Student: The target is a ribonuclease P protein component from Candidatus Giovannonibacteria: MLPSKFRLKGAQKPLIFQRARTYASKLFLLRLGQLSPGEESKFAFVVGSKKVKKAVVRNKIKRRAREIIRKKLPFIKKGNFAIFIFTADCAKATFKDMEGEICAALEKAKLV

The starting design is a 71-residue minibinder: QSVDELIDEILAFFKAYGGDDKETKELEKELQEIKANAKGKEGERKAIRKLRKILMKLTMGILLENENDDQ

Predicted structure:
């Protein structure tokens, strides 16, 4: 379970989203931007209902992503936000596939 | 960041969340009109600001909608 202090909310100050960068993966897009230095990094895990229509499947993807990030938290730099937008291919991906892609994206984005 | 790069980002983000081909084509037409109306250095700067605002609003909307789905 990912504690709420690490969860990104849509009620953030809008300006943080204007200069965010986007990284592509086989299983998701990652939108990365900055918060205040020293602030805890915050994460959102998004699955579009048009792409993955069954809620139980969307919730499974999000639960797995939260667990992967929770395990990596001690190694993740502070002061960032990250939005993962998962593709429909994630519904067929294994946990290890998701873990590999998320970890590779964190390294490429220099969050770890 | 260029006007073209911002347009590509907006479209990729929209498609990833759930935009179908028709909606994406309509959005692309709107974004290309912004590019086409950008004249000179000041026009390009205004276009970049407008495109960043669109991407910002799309991001906020997706996050709010996703928060409802998490409940």
């Amino acid at each position: 379970m990912l504690p709420s202090k690490f969860r990104l909310k849509g009620a953030q100050k809008p300006l943080i989203f204007q200069r965010a960068r986007t990284y592509a993966s086989k299983l998701f897009l990652l939108r990365l931007g900055q918060l205040s230095p020293g602030e805890e990094s915050k994460f959102a895990f998004v699955v579009g209902s048009k792409k993955v229509k069954k809620a139980v499947v969307r919730n499974k993807i999000k639960r797995r992503a939260r667990e992967i990030i929770r395990k990596k938290l001690p190694f993740i730099k502070k002061g960032n936000f990250a939005i993962f937008i998962f593709t429909a291919d994630c519904a067929k991906a294994t946990f290890k596939d998701m873990e590999g892609e998320i970890c590779a994206a964190l390294e490429k984005a220099k969050l770890v | 960041q260029s006007v073209d790069e911002l347009i590509d980002e907006i479209l990729a983000f929209f498609k990833a969340y759930g935009g179908d081909d028709k909606e994406t084509k309509e959005l692309e037409k709107e974004l290309q009109e912004i590019k086409a109306n950008a004249k000179g250095k000041e026009g390009e700067r205004k276009a970049i600001r407008k495109l960043r605002k669109i991407l910002m609003k799309l991001t906020m909307g997706i996050l709010l909608e996703n928060e409802n789905d998490d409940q």

Where do they meet?

Tutor: All structures and outcomes here are computed, not measured. Binder helices 1 and 3 lie against target strands bearing Leu29, Arg31, Val46, Ile83 and Ile85. Helix 3 also meets the target's helical Pro14 and Phe17, and its acidic end approaches target Arg58, Lys62 and Arg66.

Student: Take binder Lys15 to Glu and Met56 to Tyr. Lys15 makes a backbone hydrogen bond with target Lys51, and Met56 rests on target Pro14, Phe17 and Gln18. Would these mutations compromise the hold?

Tutor: Yes, the predicted hold weakens, so the start remains our baseline, the best design so far. Glu15 keeps the bond, but Tyr56 loses target Gln18 and nearby helix 3 contacts slip. The ring may be too bulky, though the charge reversal could also matter.

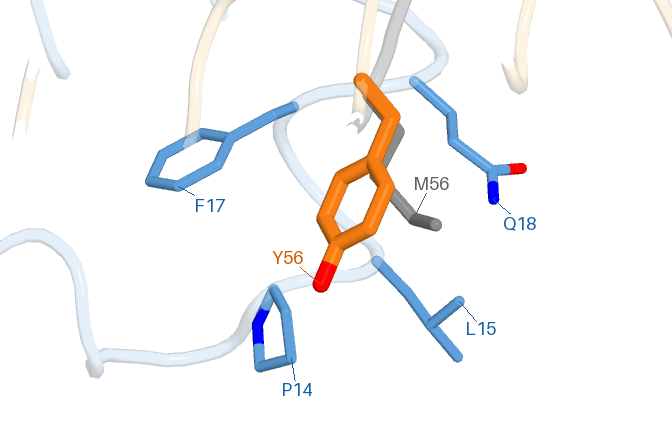
Met56 to Tyr near target Pro14, Phe17 and Gln18, with the old side chain gray, the new orange and target residues blue. Dashes in these pictures mark polar contacts in a single prediction; the text counts only contacts that most of the models share.

Student: Suppose the baseline acquires Ala16 to Asp, Leu55 to Tyr, Met56 to Gln and Leu63 to Ile. Ala16 touches target Leu29, Leu55 target Arg31, and Leu63 target Leu8, Gly10, Phe17 and Ile83. Which way would binding move?

Tutor: Far downward, most likely. No reliable bound arrangement emerges, so contacts cannot explain it. A charge against target Leu29 is one suspect.

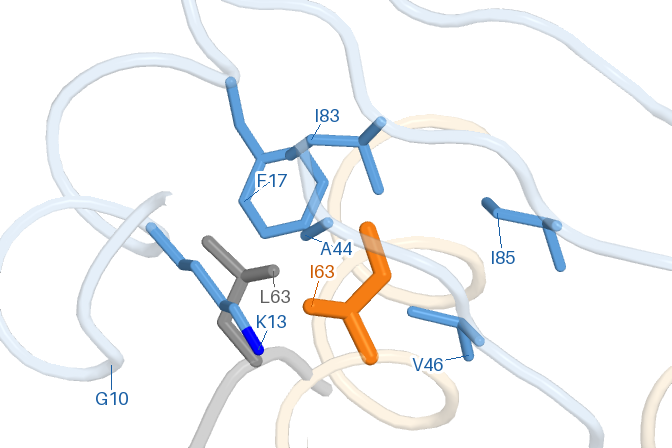
Leu63 to Ile near target Gly10, Phe17 and Ile83.

Student: Would Ile54 to Val and Thr59 to Val leave binding unaffected? Ile54 has no lasting contact, while Thr59 touches target Phe17 and hydrogen-bonds to target Arg31.

Tutor: Yes, essentially, in the prediction. Val59 only grazes those partners, while binder Phe13 and Ile62 gain contacts. The hydroxyl seems dispensable, but the baseline stays.

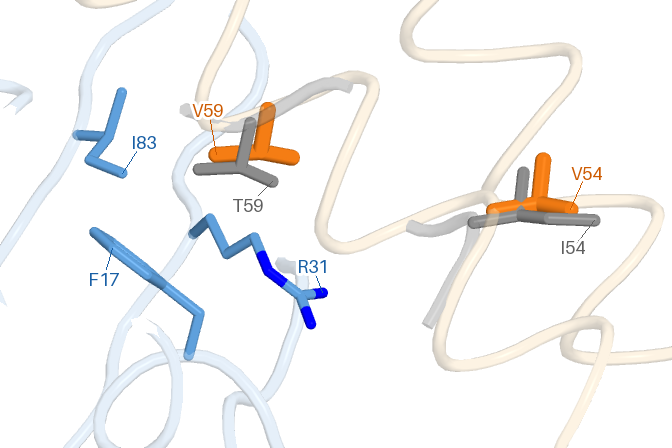
Thr59 to Val and Ile54 to Val, with target Phe17, Arg31 and Ile83.

Student: Are Lys53 to Thr and Asp69 to Gln likely to be harmful? Lys53 has no regular partner; Asp69 forms salt bridges with target Arg58 and Lys62.

Tutor: No, likely neutral, and neither is kept. Thr53 brushes target Gln18, and Gln69 gives up both bridges. Exposed charge pairs may add little because water competes for them.

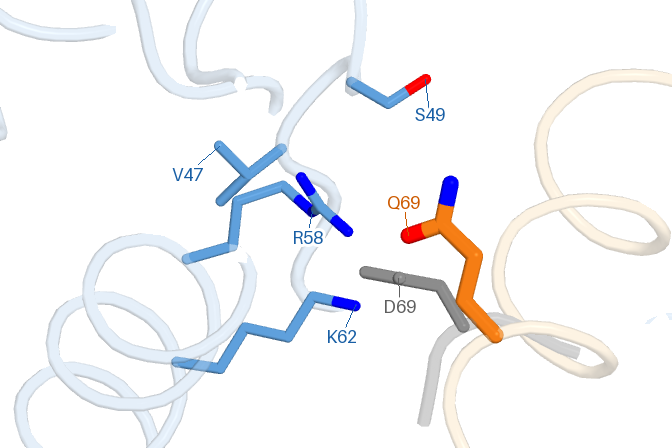
Asp69 to Gln near target Arg58 and Lys62.

Student: Are Thr59 to Leu and Asn66 to Tyr deleterious? Thr59 sits as before; Asn66 touches target Val46 and hydrogen-bonds to the target's Phe45 backbone and Lys62.

Tutor: Yes, they are predicted to be. The binder shifts, Leu59 reaches target Ile16, and Tyr66 trades both bonds for one to the target's Leu8 backbone. The larger side chains may not fit the original arrangement.

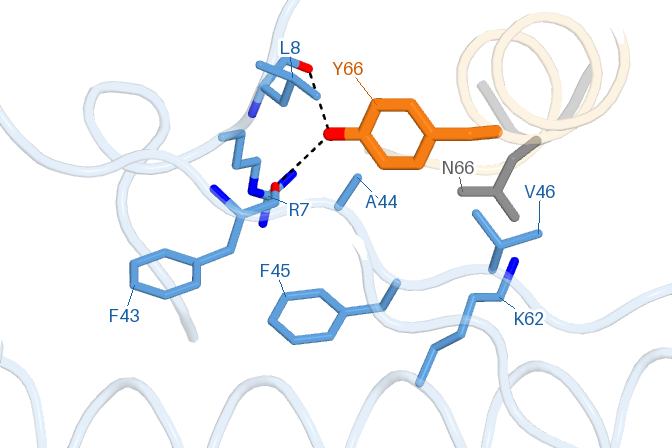
Asn66 to Tyr near target Leu8, Phe45, Val46 and Lys62.

Student: What is the expected effect of Leu55 to Met and Met56 to Gly, which start against target Arg31 and the target's Pro14 helix, respectively?

Tutor: They are expected to enhance binding, and both enter the baseline. Met55 keeps target Arg31, Gly56 hardly touches anything, and binder Arg52 now leans on target Arg19. Less bulk may let the helices settle together, though neither mutation is tested alone.

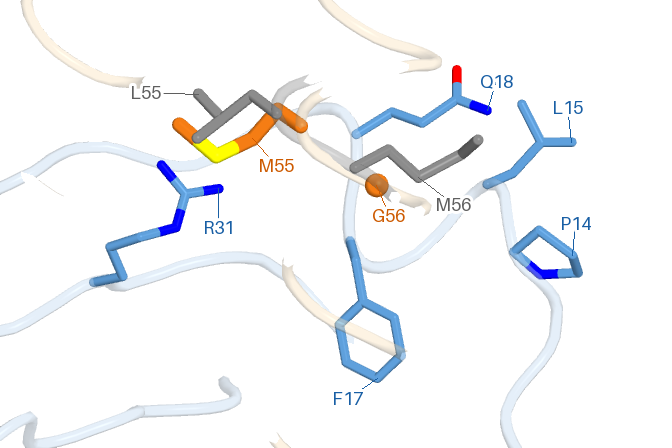
Met56 to Gly and Leu55 to Met near target Phe17, Gln18 and Arg31.

Student: Would Glu23 to Asn and Asn66 to Val loosen the hold? Glu23 pairs with target Lys50, and Asn66 has its two hydrogen bonds.

Tutor: Yes, probably by a lot. Asn23 loses its partner, Val66 retains only target Val46, and binder Asp69 loses its bridges. Valine cannot replace an amide's hydrogen bonds, which may position this end of the helix.

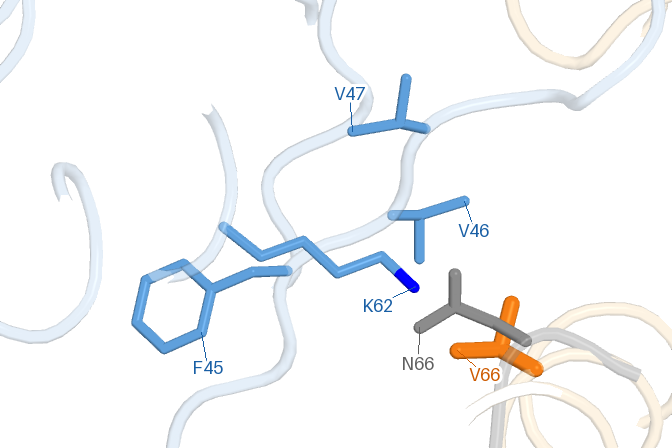
Asn66 to Val near target Phe45, Val46 and Lys62.

Student: Where would binding go with Ala16 to Leu, Tyr17 to Ala, Thr59 to Ala and Glu67 to Val? On the target, Ala16 touches Leu29 and Ile85, Tyr17 Val46 and Gly48, and Thr59 Phe17. Glu67 touches target Lys9 and bonds to the target's Gly10 backbone.

Tutor: Sharply down, most likely. Leu16 extends to target Phe86 and Thr87, and Ala59 keeps its partner, but Ala17 and Val67 nearly lose contact. Crowding at 16 or the missing bond at 67 could contribute.

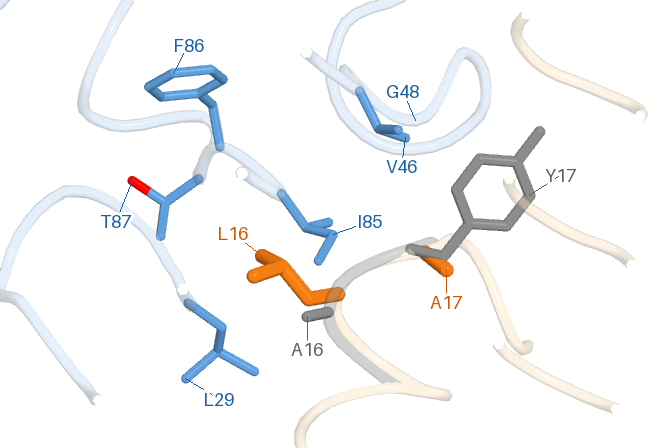
Ala16 to Leu and Tyr17 to Ala near target Leu29, Val46 and Ile85.

Student: Met60 lies on target Pro14 and Phe17. Is it true that Met60 to Val leaves binding unaffected?

Tutor: No, predicted binding rises, and Val60 joins the baseline. It keeps both partners, while binder Leu64 gains target Ala11 and Asn66 adds a bond to the target's Val47 backbone. A shorter hydrophobic side chain probably seats helix 3 better.

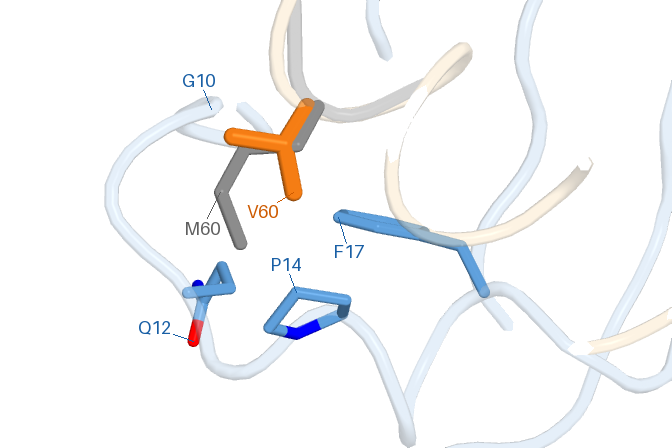
Met60 to Val beside target Pro14 and Phe17.

Student: Is Thr59 to Pro, against target Phe17, likely to hurt?

Tutor: Yes, likely badly. Pro59 still meets that ring, but the two contacts just gained disappear. Proline lacks the backbone NH a helix needs, so it probably distorts helix 3.

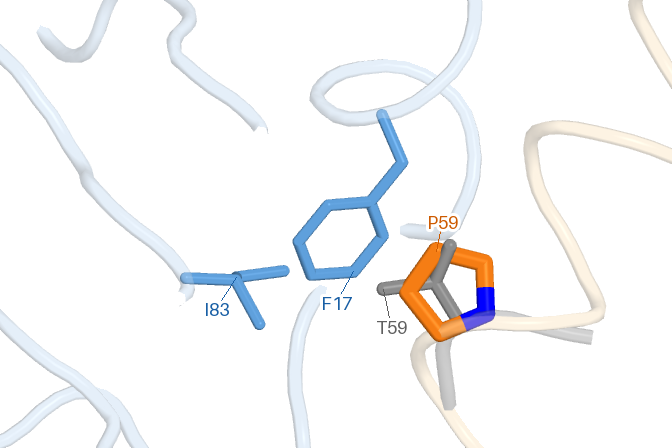
Thr59 to Pro with target Phe17 and Ile83.

Student: Binder Ala12 only skims target Leu29. Is Ala12 to Gln deleterious?

Tutor: No, it is predicted to be neutral, and the baseline stands. The glutamine reaches target Leu29, but that contact apparently adds little.

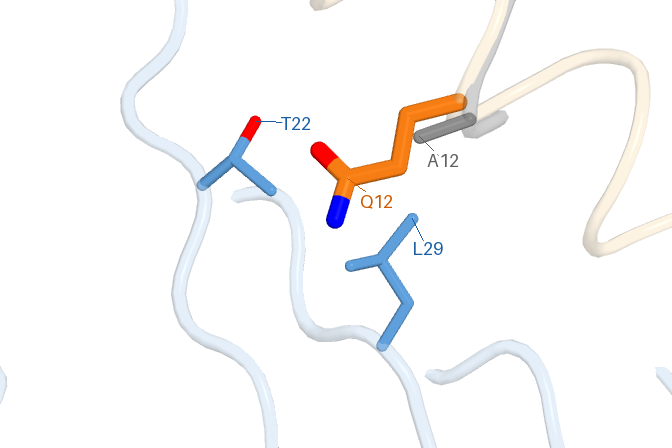
Ala12 to Gln near target Thr22 and Leu29.

Student: What should we expect from Ile10 to Thr, Ala12 to Gln, Phe13 to Val and Ala16 to Val? Ile10 has no stable contact, Ala12 skims target Leu29, Phe13 touches target Arg31 and Ile85, and Ala16 target Leu29 and Ile85.

Tutor: Stronger predicted binding, and all four enter the baseline. Binder Gln12, Val13 and Val16 gather on target Leu29, while Thr10 stays clear. Binder Glu9 and Thr59 gain hydrogen bonds to target Thr22 and Arg31. Since Gln12 alone changes little, the valines may fit the sheet better, but neither is isolated.

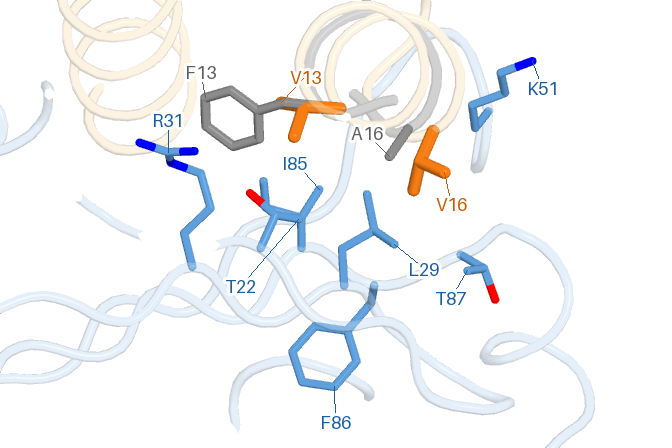
Ala16 to Val and Phe13 to Val near target Leu29, Arg31 and Thr87.

Student: Would Arg52 to Leu and Leu63 to Thr compromise the hold? Arg52 touches target Gln18 and the like-charged Arg19; Leu63 touches target Gly10, Phe17 and Ile83.

Tutor: Yes, likely. Leu52 keeps only target Gln18, and Thr63 makes just glancing contacts. Lost hydrophobic packing plausibly outweighs any relief from repulsion.

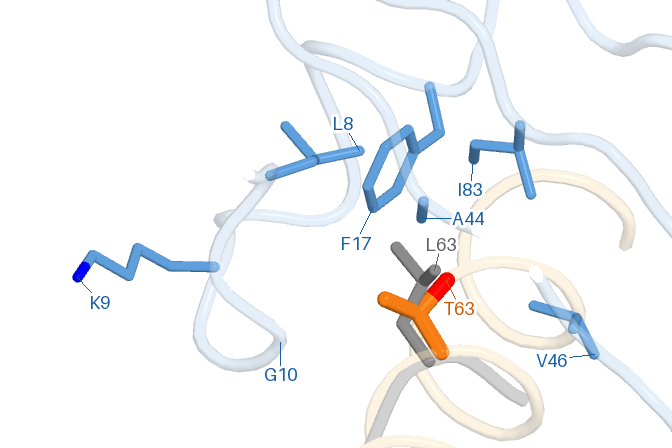
Leu63 to Thr near target Gly10, Phe17 and Ile83.

Student: Which way would Tyr17 to Ala and Asp69 to Ala move binding? Tyr17 covers target Val46 and Gly48; Asp69 bridges target Arg58 and Lys62.

Tutor: Probably nowhere, so the baseline stays. Both alanines largely lose contact, while binder Glu9 gains a bridge to target Arg31. Neither original side chain appears essential here.

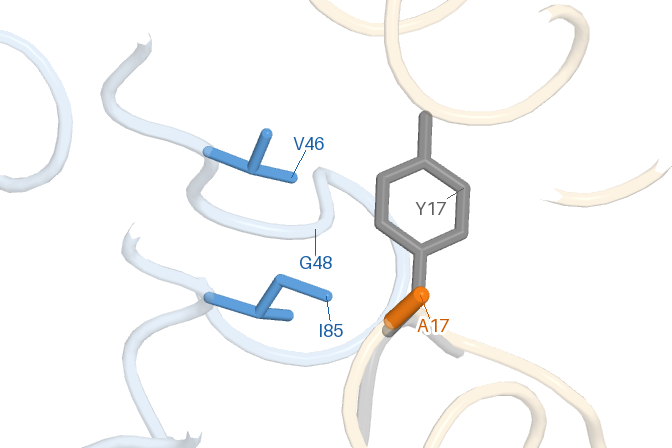
Tyr17 to Ala near target Val46, Gly48 and Ile85.

Student: Would binding be unaffected by Leu31 to Thr, Lys57 to Phe, Val60 to Pro and Leu64 to Ala? Leu31 has no steady partner, Lys57 touches target Pro14, Val60 target Pro14 and Phe17, and Leu64 target Gly10.

Tutor: No, predicted binding drops steeply. Of these, only Pro60 holds a contact, with target Phe17. Another proline inside helix 3 is a plausible cause, though Thr31 might also disturb the binder's fold.

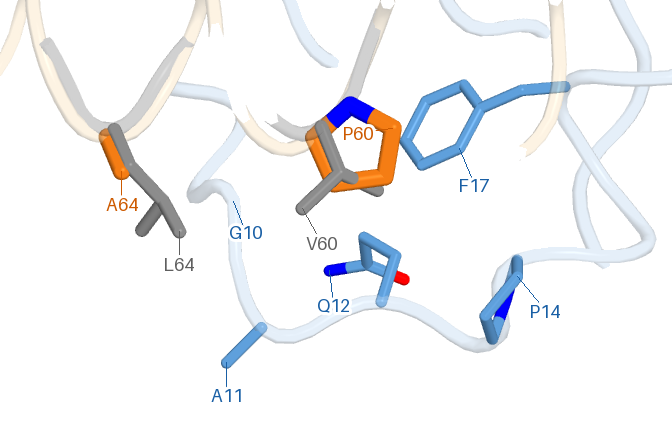
Val60 to Pro and Leu64 to Ala near target Gly10, Pro14 and Phe17.

Student: Lys15 now only brushes target Lys51. Is Lys15 to Arg likely to be harmful?

Tutor: No, likely neutral, and it is not kept. Arginine preserves the charge and the same faint contact.

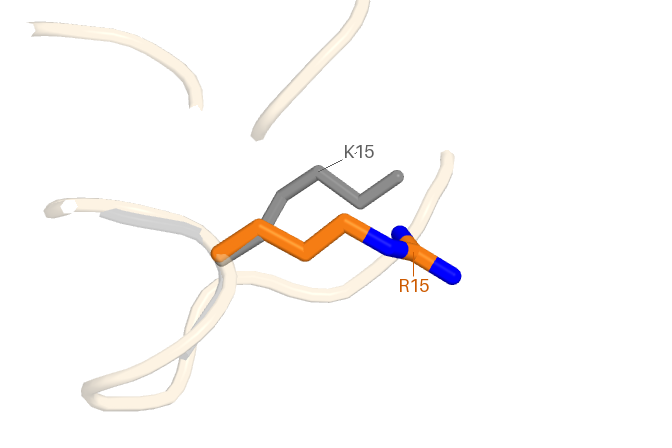
Lys15 to Arg, with no target residue close enough to draw.

Student: Are Glu9 to Asp, Val13 to Phe, Ile62 to Leu and Asn66 to Glu deleterious? Glu9 bonds to target Arg21 and Thr22, Val13 touches target Leu29 and Arg31, and Ile62 target Val46. Asn66 bonds to the target's Phe45 and Val47 backbones and Lys62.

Tutor: Yes, strongly so in the prediction. Asp9 loses its polar bonds, Phe13 trades target Leu29 for Ile85, and Leu62 keeps its partner. Glu66 bridges target Lys62 but loses both backbone bonds, perhaps because it lacks asparagine's hydrogen-bond donor.

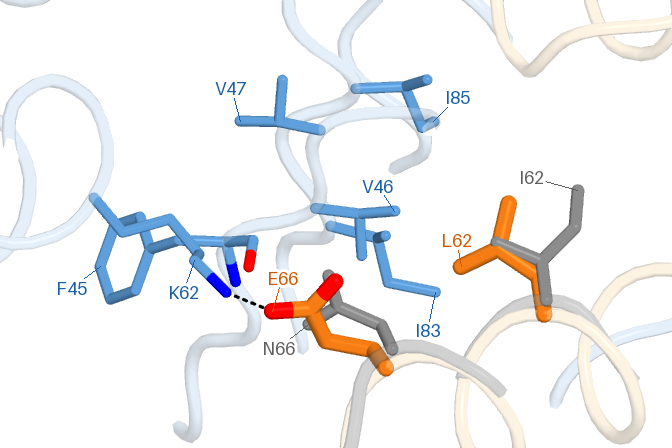
Asn66 to Glu and Ile62 to Leu near target Phe45, Val46, Val47 and Lys62.

Student: Which design is best overall?

Tutor: The one carrying Thr10, Gln12, Val13, Val16, Met55, Gly56 and Val60, predicted to bind far better than the start: QSVDELIDETLQVFKVYGGDDKETKELEKELQEIKANAKGKEGERKAIRKLRKIMGKLTVGILLENENDDQ

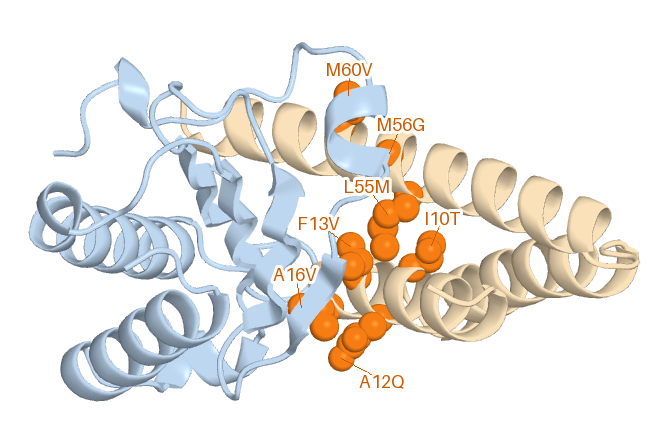
The final complex, target pale blue and binder pale orange, with changed side chains as orange spheres.

Student: What does this target want from a binder?

Tutor: The predictions favor compact hydrophobic side chains: valine at binder position 60 against target Pro14 and Phe17, and probably valines at 13 and 16 over target Leu29. They favor little bulk at 56 alongside Met55, threonine or valine at 59, leucine at 63 against target Phe17 and Ile83, and asparagine at 66 bonding to the target's backbone. Every design replacing Leu63 or Asn66 fares worse, though always with other mutations present. Glu9 and Glu67 seem worth keeping, while Tyr17 and Asp69 look negotiable. The predictions argue against proline within helix 3 and, less certainly, aromatic rings at 56 or 66.